User: The target is an acyltransferase from Actinomycetes, and the binder is an 86-residue minibinder.

Target sequence: MTVGEDCRILSYQVSAEPWLVTIGDGVTVSSDVLFITHDGAGWLFRDRSTGDRAYRYAPISIGRDCFIGARAVLMPGVRVGDGSVIAAGSVVHRSVPAGVIVGGNPARIISTTDAFARKVGSWRRTTDQRGKTYRDRVDSIVDNHFLPDLVPPDR

Starting binder: GEIIDQLQKPLSKLESLLELMQKNGFSEEDIQRVKALIAEVKAARAFAHQKEGLLTPAEEKEINELYKKVFIVVMEINALDYARNN

Structure prediction before any mutation:
């Protein structure tokens, strides 16, 4: 198993095959991320007399400078390209190109990292924080604007 | 989350892992390795508490290296436990 430099890893749910996981430099892995490196569903099609069956093992590779959102699920064989963001709660069943933001179940491309970088530029900075306690520092920079309502899908 | 609260998660995971290792007859060497890591995480948590979570970039980097070390050890022990049952 390979884990790069300058990573922030806050998840401790790992596959039984950790040597199949590669994490590049500068990667953030948020809480409760699942790295799934095998698929045993071939059991449904086993030889009933012997138990013999197809079984899939496949690697997961995370490029440099990626952010993996909380509760993301990465399926066997997924490669995440450099500088990409996996939104929280996503189920990633296909490889992700570099420089994009993906989200959902199944995960789809929803934006680019360049577009997100411009949005982030309007956020408050950690150096703007004031106060001794964690709560005071949070409250000093909290954004009180709620997100807009979801838009109903087209019929 | 606050870095102090973030250190509780790896501590709880390591303590659960140690209990599993003791029940499943892991080597004394592996058990002592995990005990030493628990002590490191406890010390980091106490240090971060004393600092009120206001860490320098160098101190934050050391804590992130400790998180990475915990991740690697947890993955290694889980793989060994899986192999013992298969």
């Amino acid at each position: 198993m390979t884990v790069g430099e300058d990573c922030r890893i806050l998840s401790y749910q790992v596959s039984a095959e950790p040597w199949l996981v590669t994490i590049g430099d500068g990667v953030t892995v948020s809480s409760d991320v699942l790295f799934i490196t095998h698929d045993g569903a071939g059991w449904l099609f086993r030889d009933r007399s012997t138990g013999d069956r197809a079984y899939r093992y496949a690697p997961i590779s995370i490029g440099r400078d990626c952010f993996i959102g909380a509760r993301a699920v990465l399926m066997p064989g997924v490669r995440v390209g450099d500088g990409s963001v996996i939104a929280a709660g996503s189920v990633v069943h296909r490889s992700v190109p570099a420089g994009v933001i993906v989200g959902g179940n199944p995960a789809r491309i929803i934006s680019t990292t360049d577009a997100f970088a411009r949005k982030v530029g309007s956020w408050r900075r950690t150096t703007d924080q004031r106060g001794k306690t964690y709560r005071d520092r949070v409250d000093s920079i909290v954004d009180n604007h709620f997100l807009p309502d979801l838009v109903p899908p087209d019929r | 989350g606050e870095i102090i609260d973030q250190l509780q998660k790896p501590l709880s995971k390591l303590e659960s892992l140690l209990e599993l290792m003791q029940k499943n007859g892991f080597s004394e060497e592996d058990i002592q390795r995990v005990k030493a890591l628990i002590a490191e995480v406890k010390a980091a948590r106490a240090f971060a508490h004393q600092k009120e979570g206001l860490l320098t970039p160098a101190e934050e980097k050391e804590i992130n290296e400790l998180y990475k070390k915990v991740f690697i050890v947890v993955m290694e022990i889980n793989a060994l436990d899986y192999a013992r049952n298969n």

Where do they meet?

Model: The site lies mainly along the target's N-terminal stretch, where Met1, Val3, Ile9, Leu10, Tyr12, Val14, Pro18 and Ile23 offer a largely nonpolar surface. The binder's third helix covers much of it, with its first helix alongside. The target's Tyr134 and Arg137 meet that first helix and a binder loop, respectively.

All structures and binding outcomes here are computed predictions, not measurements. Each variant is made from, and compared with, the best design so far, called the incumbent.

User: What does E2D do in the binder's first helix?

Model: The predicted effect is neutral, so the starting design stays. The shorter Asp2 keeps the negative charge and still rests against the target's Tyr134. Contacts from binder Gln6 to target Leu10 and binder Phe71 to target Tyr12 disappear at no evident cost.

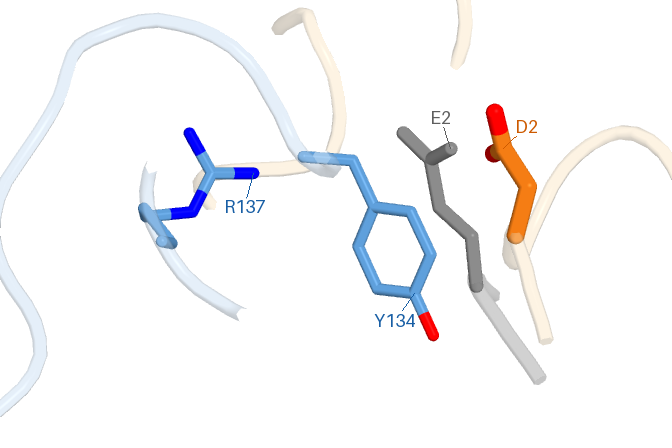
E2D near target Tyr134 and Arg137, with the old side chain gray, the new one orange and target residues blue. Throughout, dashed lines are the polar contacts of just the one model drawn; the discussion ignores those that don't recur across predictions.

User: What about F71H with I72L, in the third helix?

Model: That gives a large predicted loss. In the incumbent, Phe71 nestles among the target's Met1, Val3, Ile9, Tyr12 and Ile23, while binder Ile72 also touches that methionine. The variant cannot be placed reliably. A smaller, more polar ring may suit this surface poorly, but the pair does not separate the substitutions.

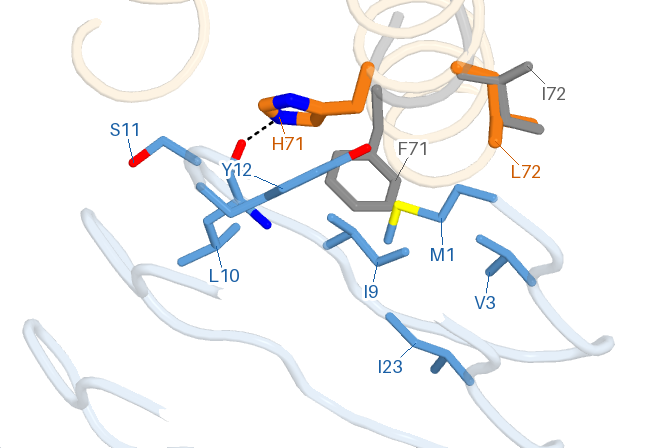
F71H and I72L with target Met1, Val3, Ile9, Tyr12 and Ile23.

User: And E52Q with L54A, in the loop?

Model: Little changes in the prediction, and neither is kept. Binder Gln52 preserves the backbone hydrogen bond to target Arg137, while Ala54 only grazes that arginine, which Leu54 leans against. The leucine's bulk appears dispensable.

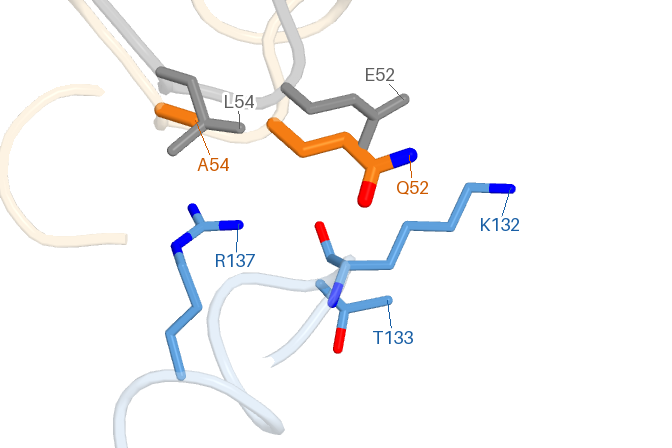
E52Q and L54A beside target Lys132, Thr133 and Arg137.

User: How does L54E with I72F fare?

Model: Its predicted effect is negative. An acid replaces the leucine beside target Arg137, and a bulky ring replaces the isoleucine against target Met1. Glutamate could in principle pair with arginine, but the modeled arrangement is too uncertain to show new contacts or single out either substitution.

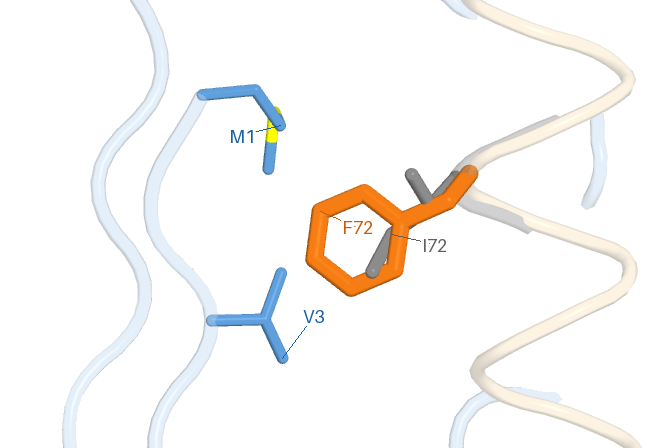
I72F beside target Met1 and Val3.

User: What happens with F71H alone?

Model: It brings a large predicted loss, with no dependable binding geometry. This substitution is therefore enough to do the damage without I72L. The likely reason is that histidine fills less of the nonpolar patch around target Val3, Ile9 and Ile23, and its ring nitrogens are costly to bury without hydrogen-bond partners.

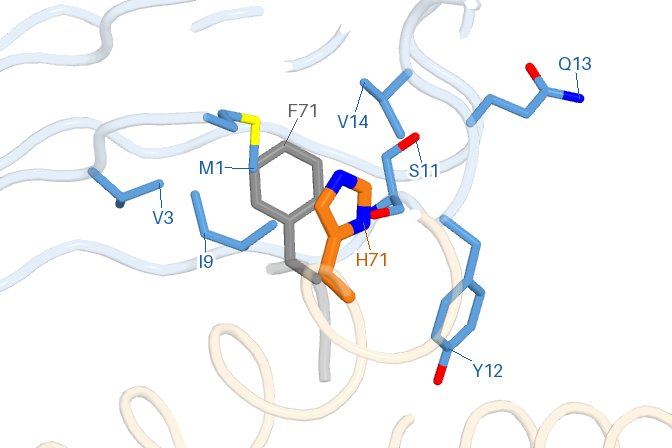
F71H among target Met1, Val3, Ile9, Tyr12 and Val14.

User: What about G1N with N64Q?

Model: The pair is a predicted loss. The incumbent's Gly1 only brushes target Tyr134, while its Asn64, in the third helix, lies against target Arg8. Both replacements add bulk, but the variant's placement is uncertain, so contacts cannot explain the result.

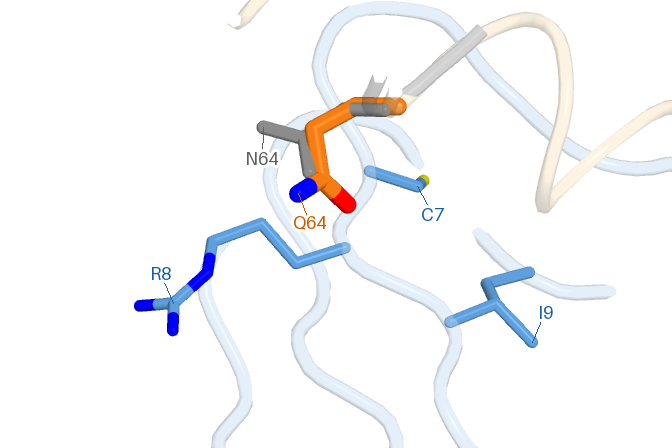
N64Q near target Cys7, Arg8 and Ile9.

User: And E52Q by itself?

Model: Neither gain nor loss is predicted, so the incumbent stands. Binder Gln52 now just skims target Lys132 and Arg137, without the backbone hydrogen bond, and binder Gln6 leaves target Leu10. Neither interaction seems essential.

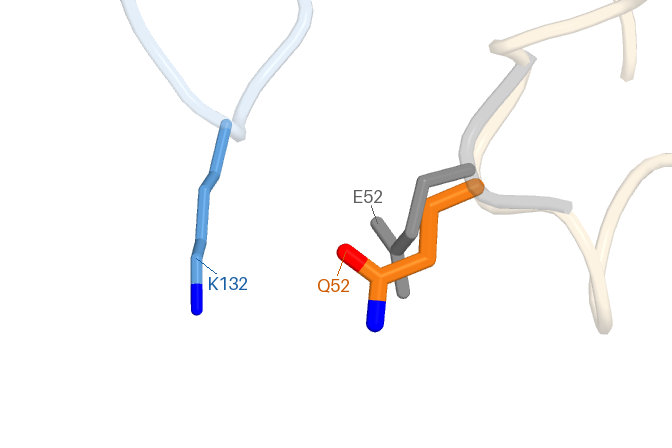
E52Q beside target Lys132.

User: What does E2D do together with P10A?

Model: This is a large predicted gain, and the variant becomes the incumbent. Binder Asp2 still meets target Tyr134, and Ala10, like the proline it replaces, touches target Tyr12. The salt bridge from binder Lys9 to target Asp32 disappears, as does binder Phe71's contact with target Tyr12, so these contact changes do not explain the gain.

Since E2D alone is neutral, P10A is the likelier cause, though the two may cooperate. Proline lacks the backbone amide hydrogen that a helix uses for hydrogen bonding, so alanine may steady the first helix while staying small.

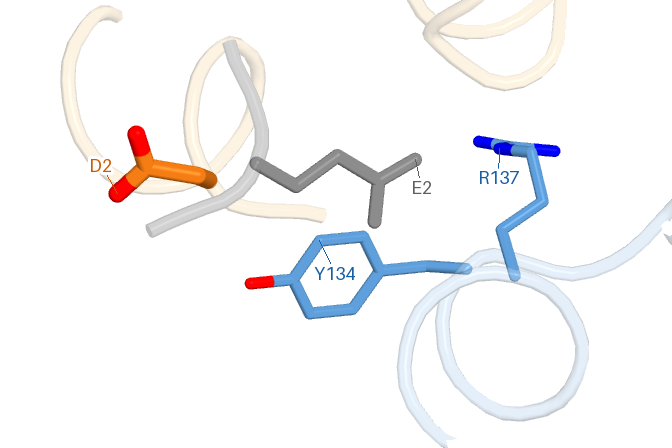
E2D near target Tyr134 and Arg137.

User: How about N64S with F71Y?

Model: The predicted effect is strongly negative, and no reliable complex emerges. Serine shortens the side chain beside target Arg8. Tyrosine adds a hydroxyl to a ring that, in this incumbent, sits among target Met1, Val3, Ile9, Ile23 and Phe35. A penalty for burying polarity would agree with F71H, though N64S may contribute.

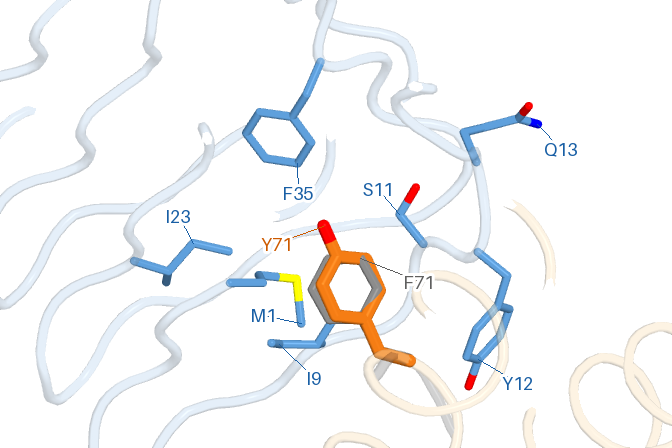
F71Y among target Met1, Ile9, Tyr12, Ile23 and Phe35.

User: What comes of A10V with A79I?

Model: A large loss is predicted. Binder Val10 keeps the contact with target Tyr12, and Ile79, in the third helix, reaches target Trp19 as well as the original partner, Pro18. However, binder Ile72 loses target Val3, and binder Met75 loses target Ser15. Either branched side chain might wedge the surfaces apart or weaken its helix.

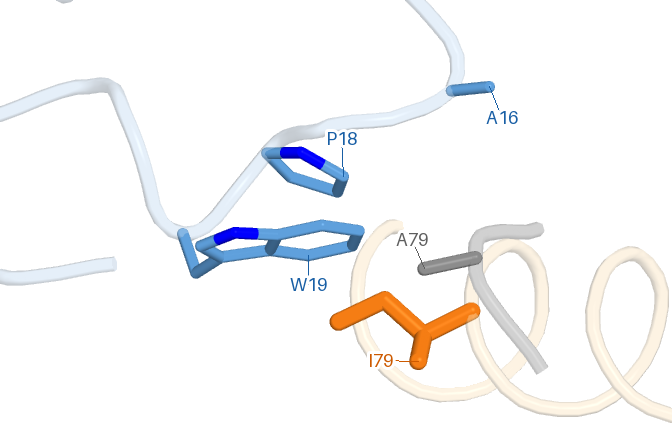
A79I beside target Ala16, Pro18 and Trp19.

User: And A10R with K68E?

Model: Together they produce a large predicted loss, leaving the binder's position unresolved. The incumbent's Lys68, in the third helix, lies along target Val3 and hydrogen-bonds to the backbone of Val3 and Gly4. A glutamate side chain cannot donate such bonds. Arginine may also crowd target Tyr12 where alanine fits, so either could be responsible.

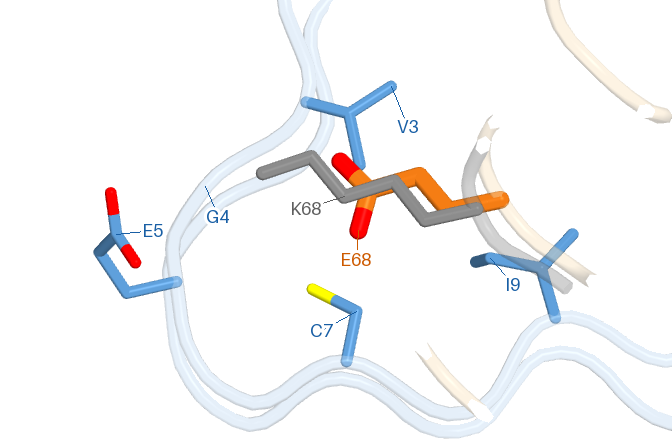
K68E near target Val3, Gly4, Glu5, Cys7 and Ile9.

User: What does K13E do in the first helix?

Model: Here the predicted effect is negative. Binder Glu13 touches target Tyr12 as the lysine does, but binder Ala10 loses contact with that ring. Lysine's longer, positively charged side chain may be the better partner for an aromatic face.

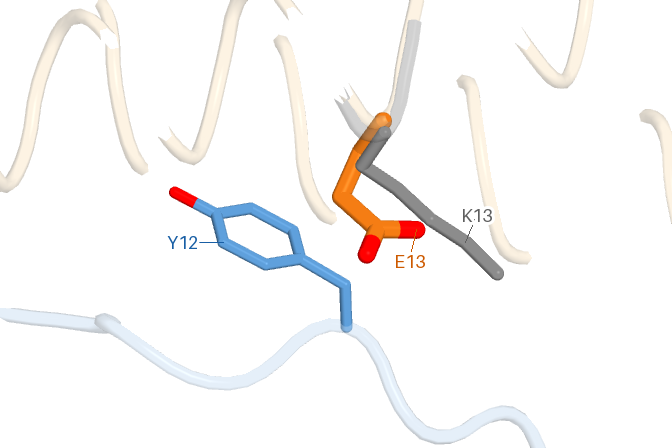
K13E beside target Tyr12.

User: How does Y67Q fare in the third helix?

Model: It comes out about even in the prediction and is not carried forward. Binder Tyr67 rests on target Leu10, whereas Gln67 makes only glancing contact with target Ile9, Leu10 and Tyr12. Binder Asn64 also leaves target Arg8. An aromatic ring seems optional at this position.

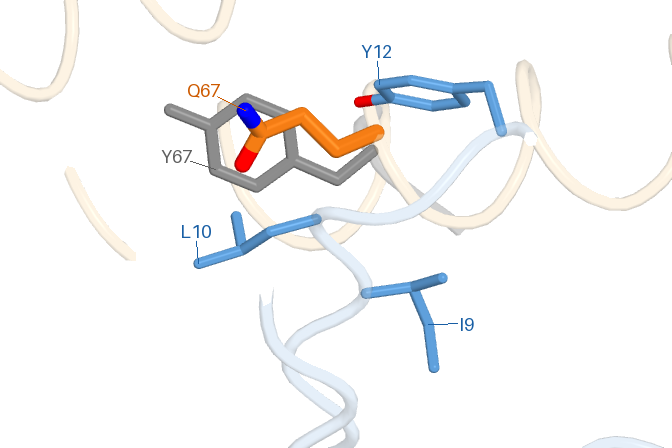
Y67Q near target Ile9, Leu10 and Tyr12.

User: What about E52Q on the present incumbent?

Model: The predicted effect is again neutral, and binder Glu52 stays. Its backbone hydrogen bond to target Arg137 gives way to faint contact with target Lys132 and Arg137, suggesting that neither the bond nor the charge matters much.

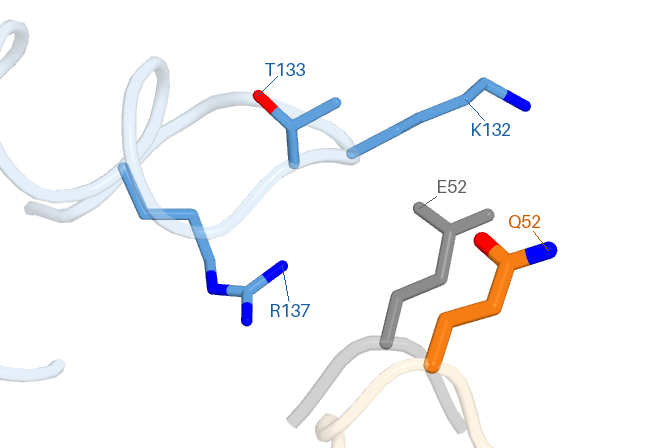
E52Q beside target Lys132, Thr133 and Arg137.

User: And A10L with E65M?

Model: The result is a large predicted loss. Binder Leu10 still touches target Tyr12. In the third helix, Met65 removes a negative charge close to target Glu5 but finds no lasting partner. Relieving repulsion sounds useful, so leucine's bulk is a plausible culprit, but the two effects are not separated.

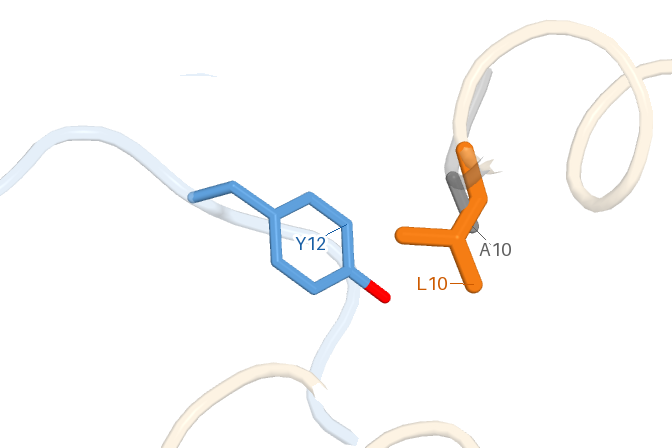
A10L beside target Tyr12.

User: What happens with L54I and Y67T?

Model: Their predicted effect is strongly negative. Binder Ile54 stays against target Arg137, while Thr67 trades tyrosine's contact with target Leu10 for a hydrogen bond to the backbone of target Ile9. Binder Asp2 loses target Tyr134. Because Y67Q is tolerated, losing the ring is an unlikely explanation. Threonine's branching near the backbone may disturb the helix, or L54I may alter the loop.

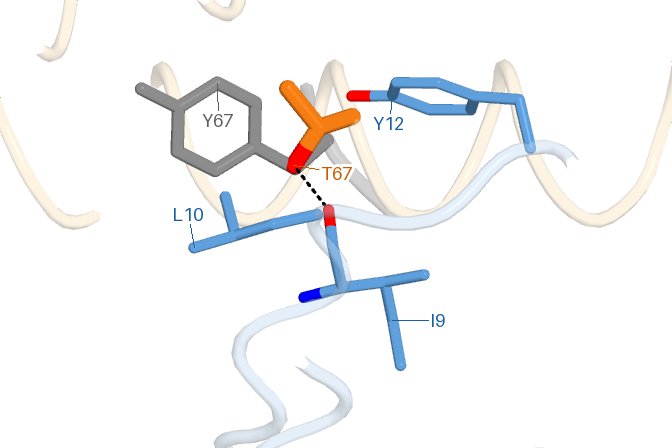
Y67T near target Ile9, Leu10 and Tyr12.

User: How about N64A with V74L, both in the third helix?

Model: A large predicted loss follows. Binder Ala64 gives up target Arg8 and scarcely reaches target Cys7. Binder Leu74 presses against target Tyr12, where valine only brushes Tyr12 and Val14. That added contact could reflect crowding, although removing the asparagine may matter too.

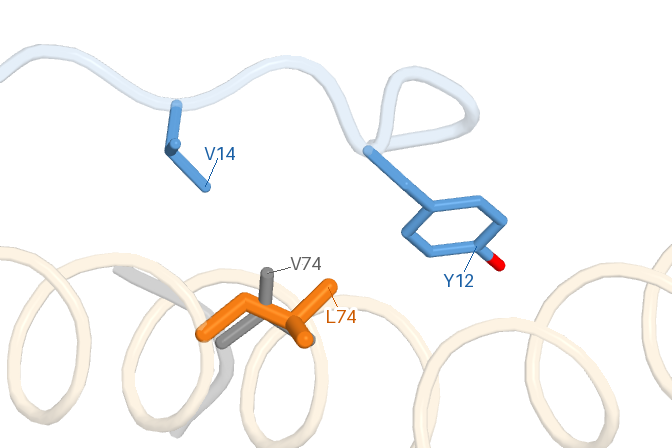
V74L beside target Tyr12 and Val14.

User: What does M75V do in that helix?

Model: The predicted effect is strongly positive, making this variant the incumbent. Binder Val75 retains methionine's contacts with target Met1, Val14 and Pro18, and exchanges target Ser15 for Tyr12. Binder Phe71 now also reaches target Ser11, Tyr12 and Val14, while binder Ala10 leaves target Tyr12 and binder Asn78 leaves target Val14. The compact valine may let the helix settle so that the phenylalanine fits more fully.

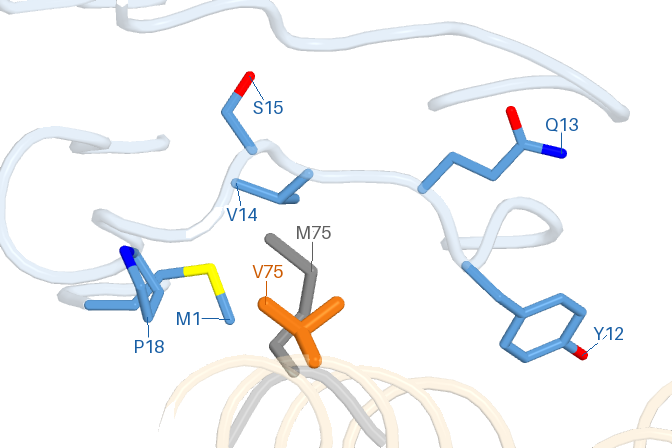
M75V among target Met1, Tyr12, Val14, Ser15 and Pro18.

User: Which design is best overall?

Model: The one carrying E2D, P10A and M75V. It shows a large predicted gain over the start, and its interface is modeled with confidence.

Final binder: GDIIDQLQKALSKLESLLELMQKNGFSEEDIQRVKALIAEVKAARAFAHQKEGLLTPAEEKEINELYKKVFIVVVEINALDYARNN

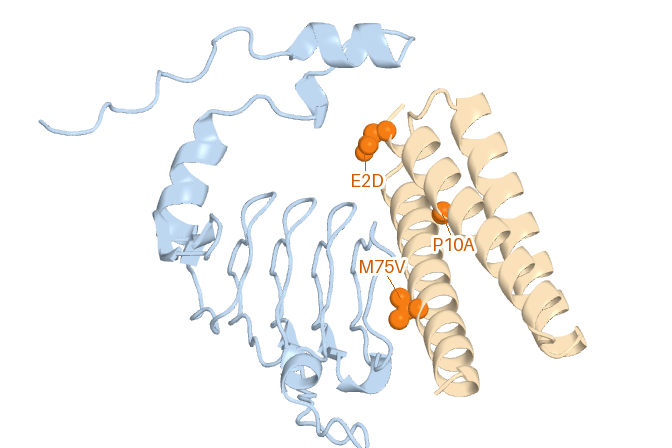
The whole final complex, with the target pale blue, the binder pale orange and the E2D, P10A and M75V side chains as orange spheres.

User: What does this target want from a binder?

Model: The predictions favor a closely fitting, nonpolar face on the binder's third helix. Phe71 is its center, covering the patch around target Val3, Ile9 and Ile23, with compact binder Val75 against target Val14 and Pro18. Binder Ile72 and Ala79 extend that face, Lys68 donates hydrogen bonds to the target's backbone, and Asn64 sits by target Arg8, although these four are only tested in paired substitutions.

On the binder's first helix, near target Tyr12, the predictions favor small, helix-friendly Ala10 and lysine over glutamate at position 13. Binder positions 2, 52, 54 and 67 tolerate some changes, though not necessarily any change.

They argue most directly against histidine at binder position 71. Tyrosine there, or larger side chains at binder positions 10, 74 and 79, also accompany large predicted losses, always alongside another substitution. An added contact or hydrogen bond is no guarantee of a predicted gain, and a smaller side chain can serve better if it lets its neighbors fit.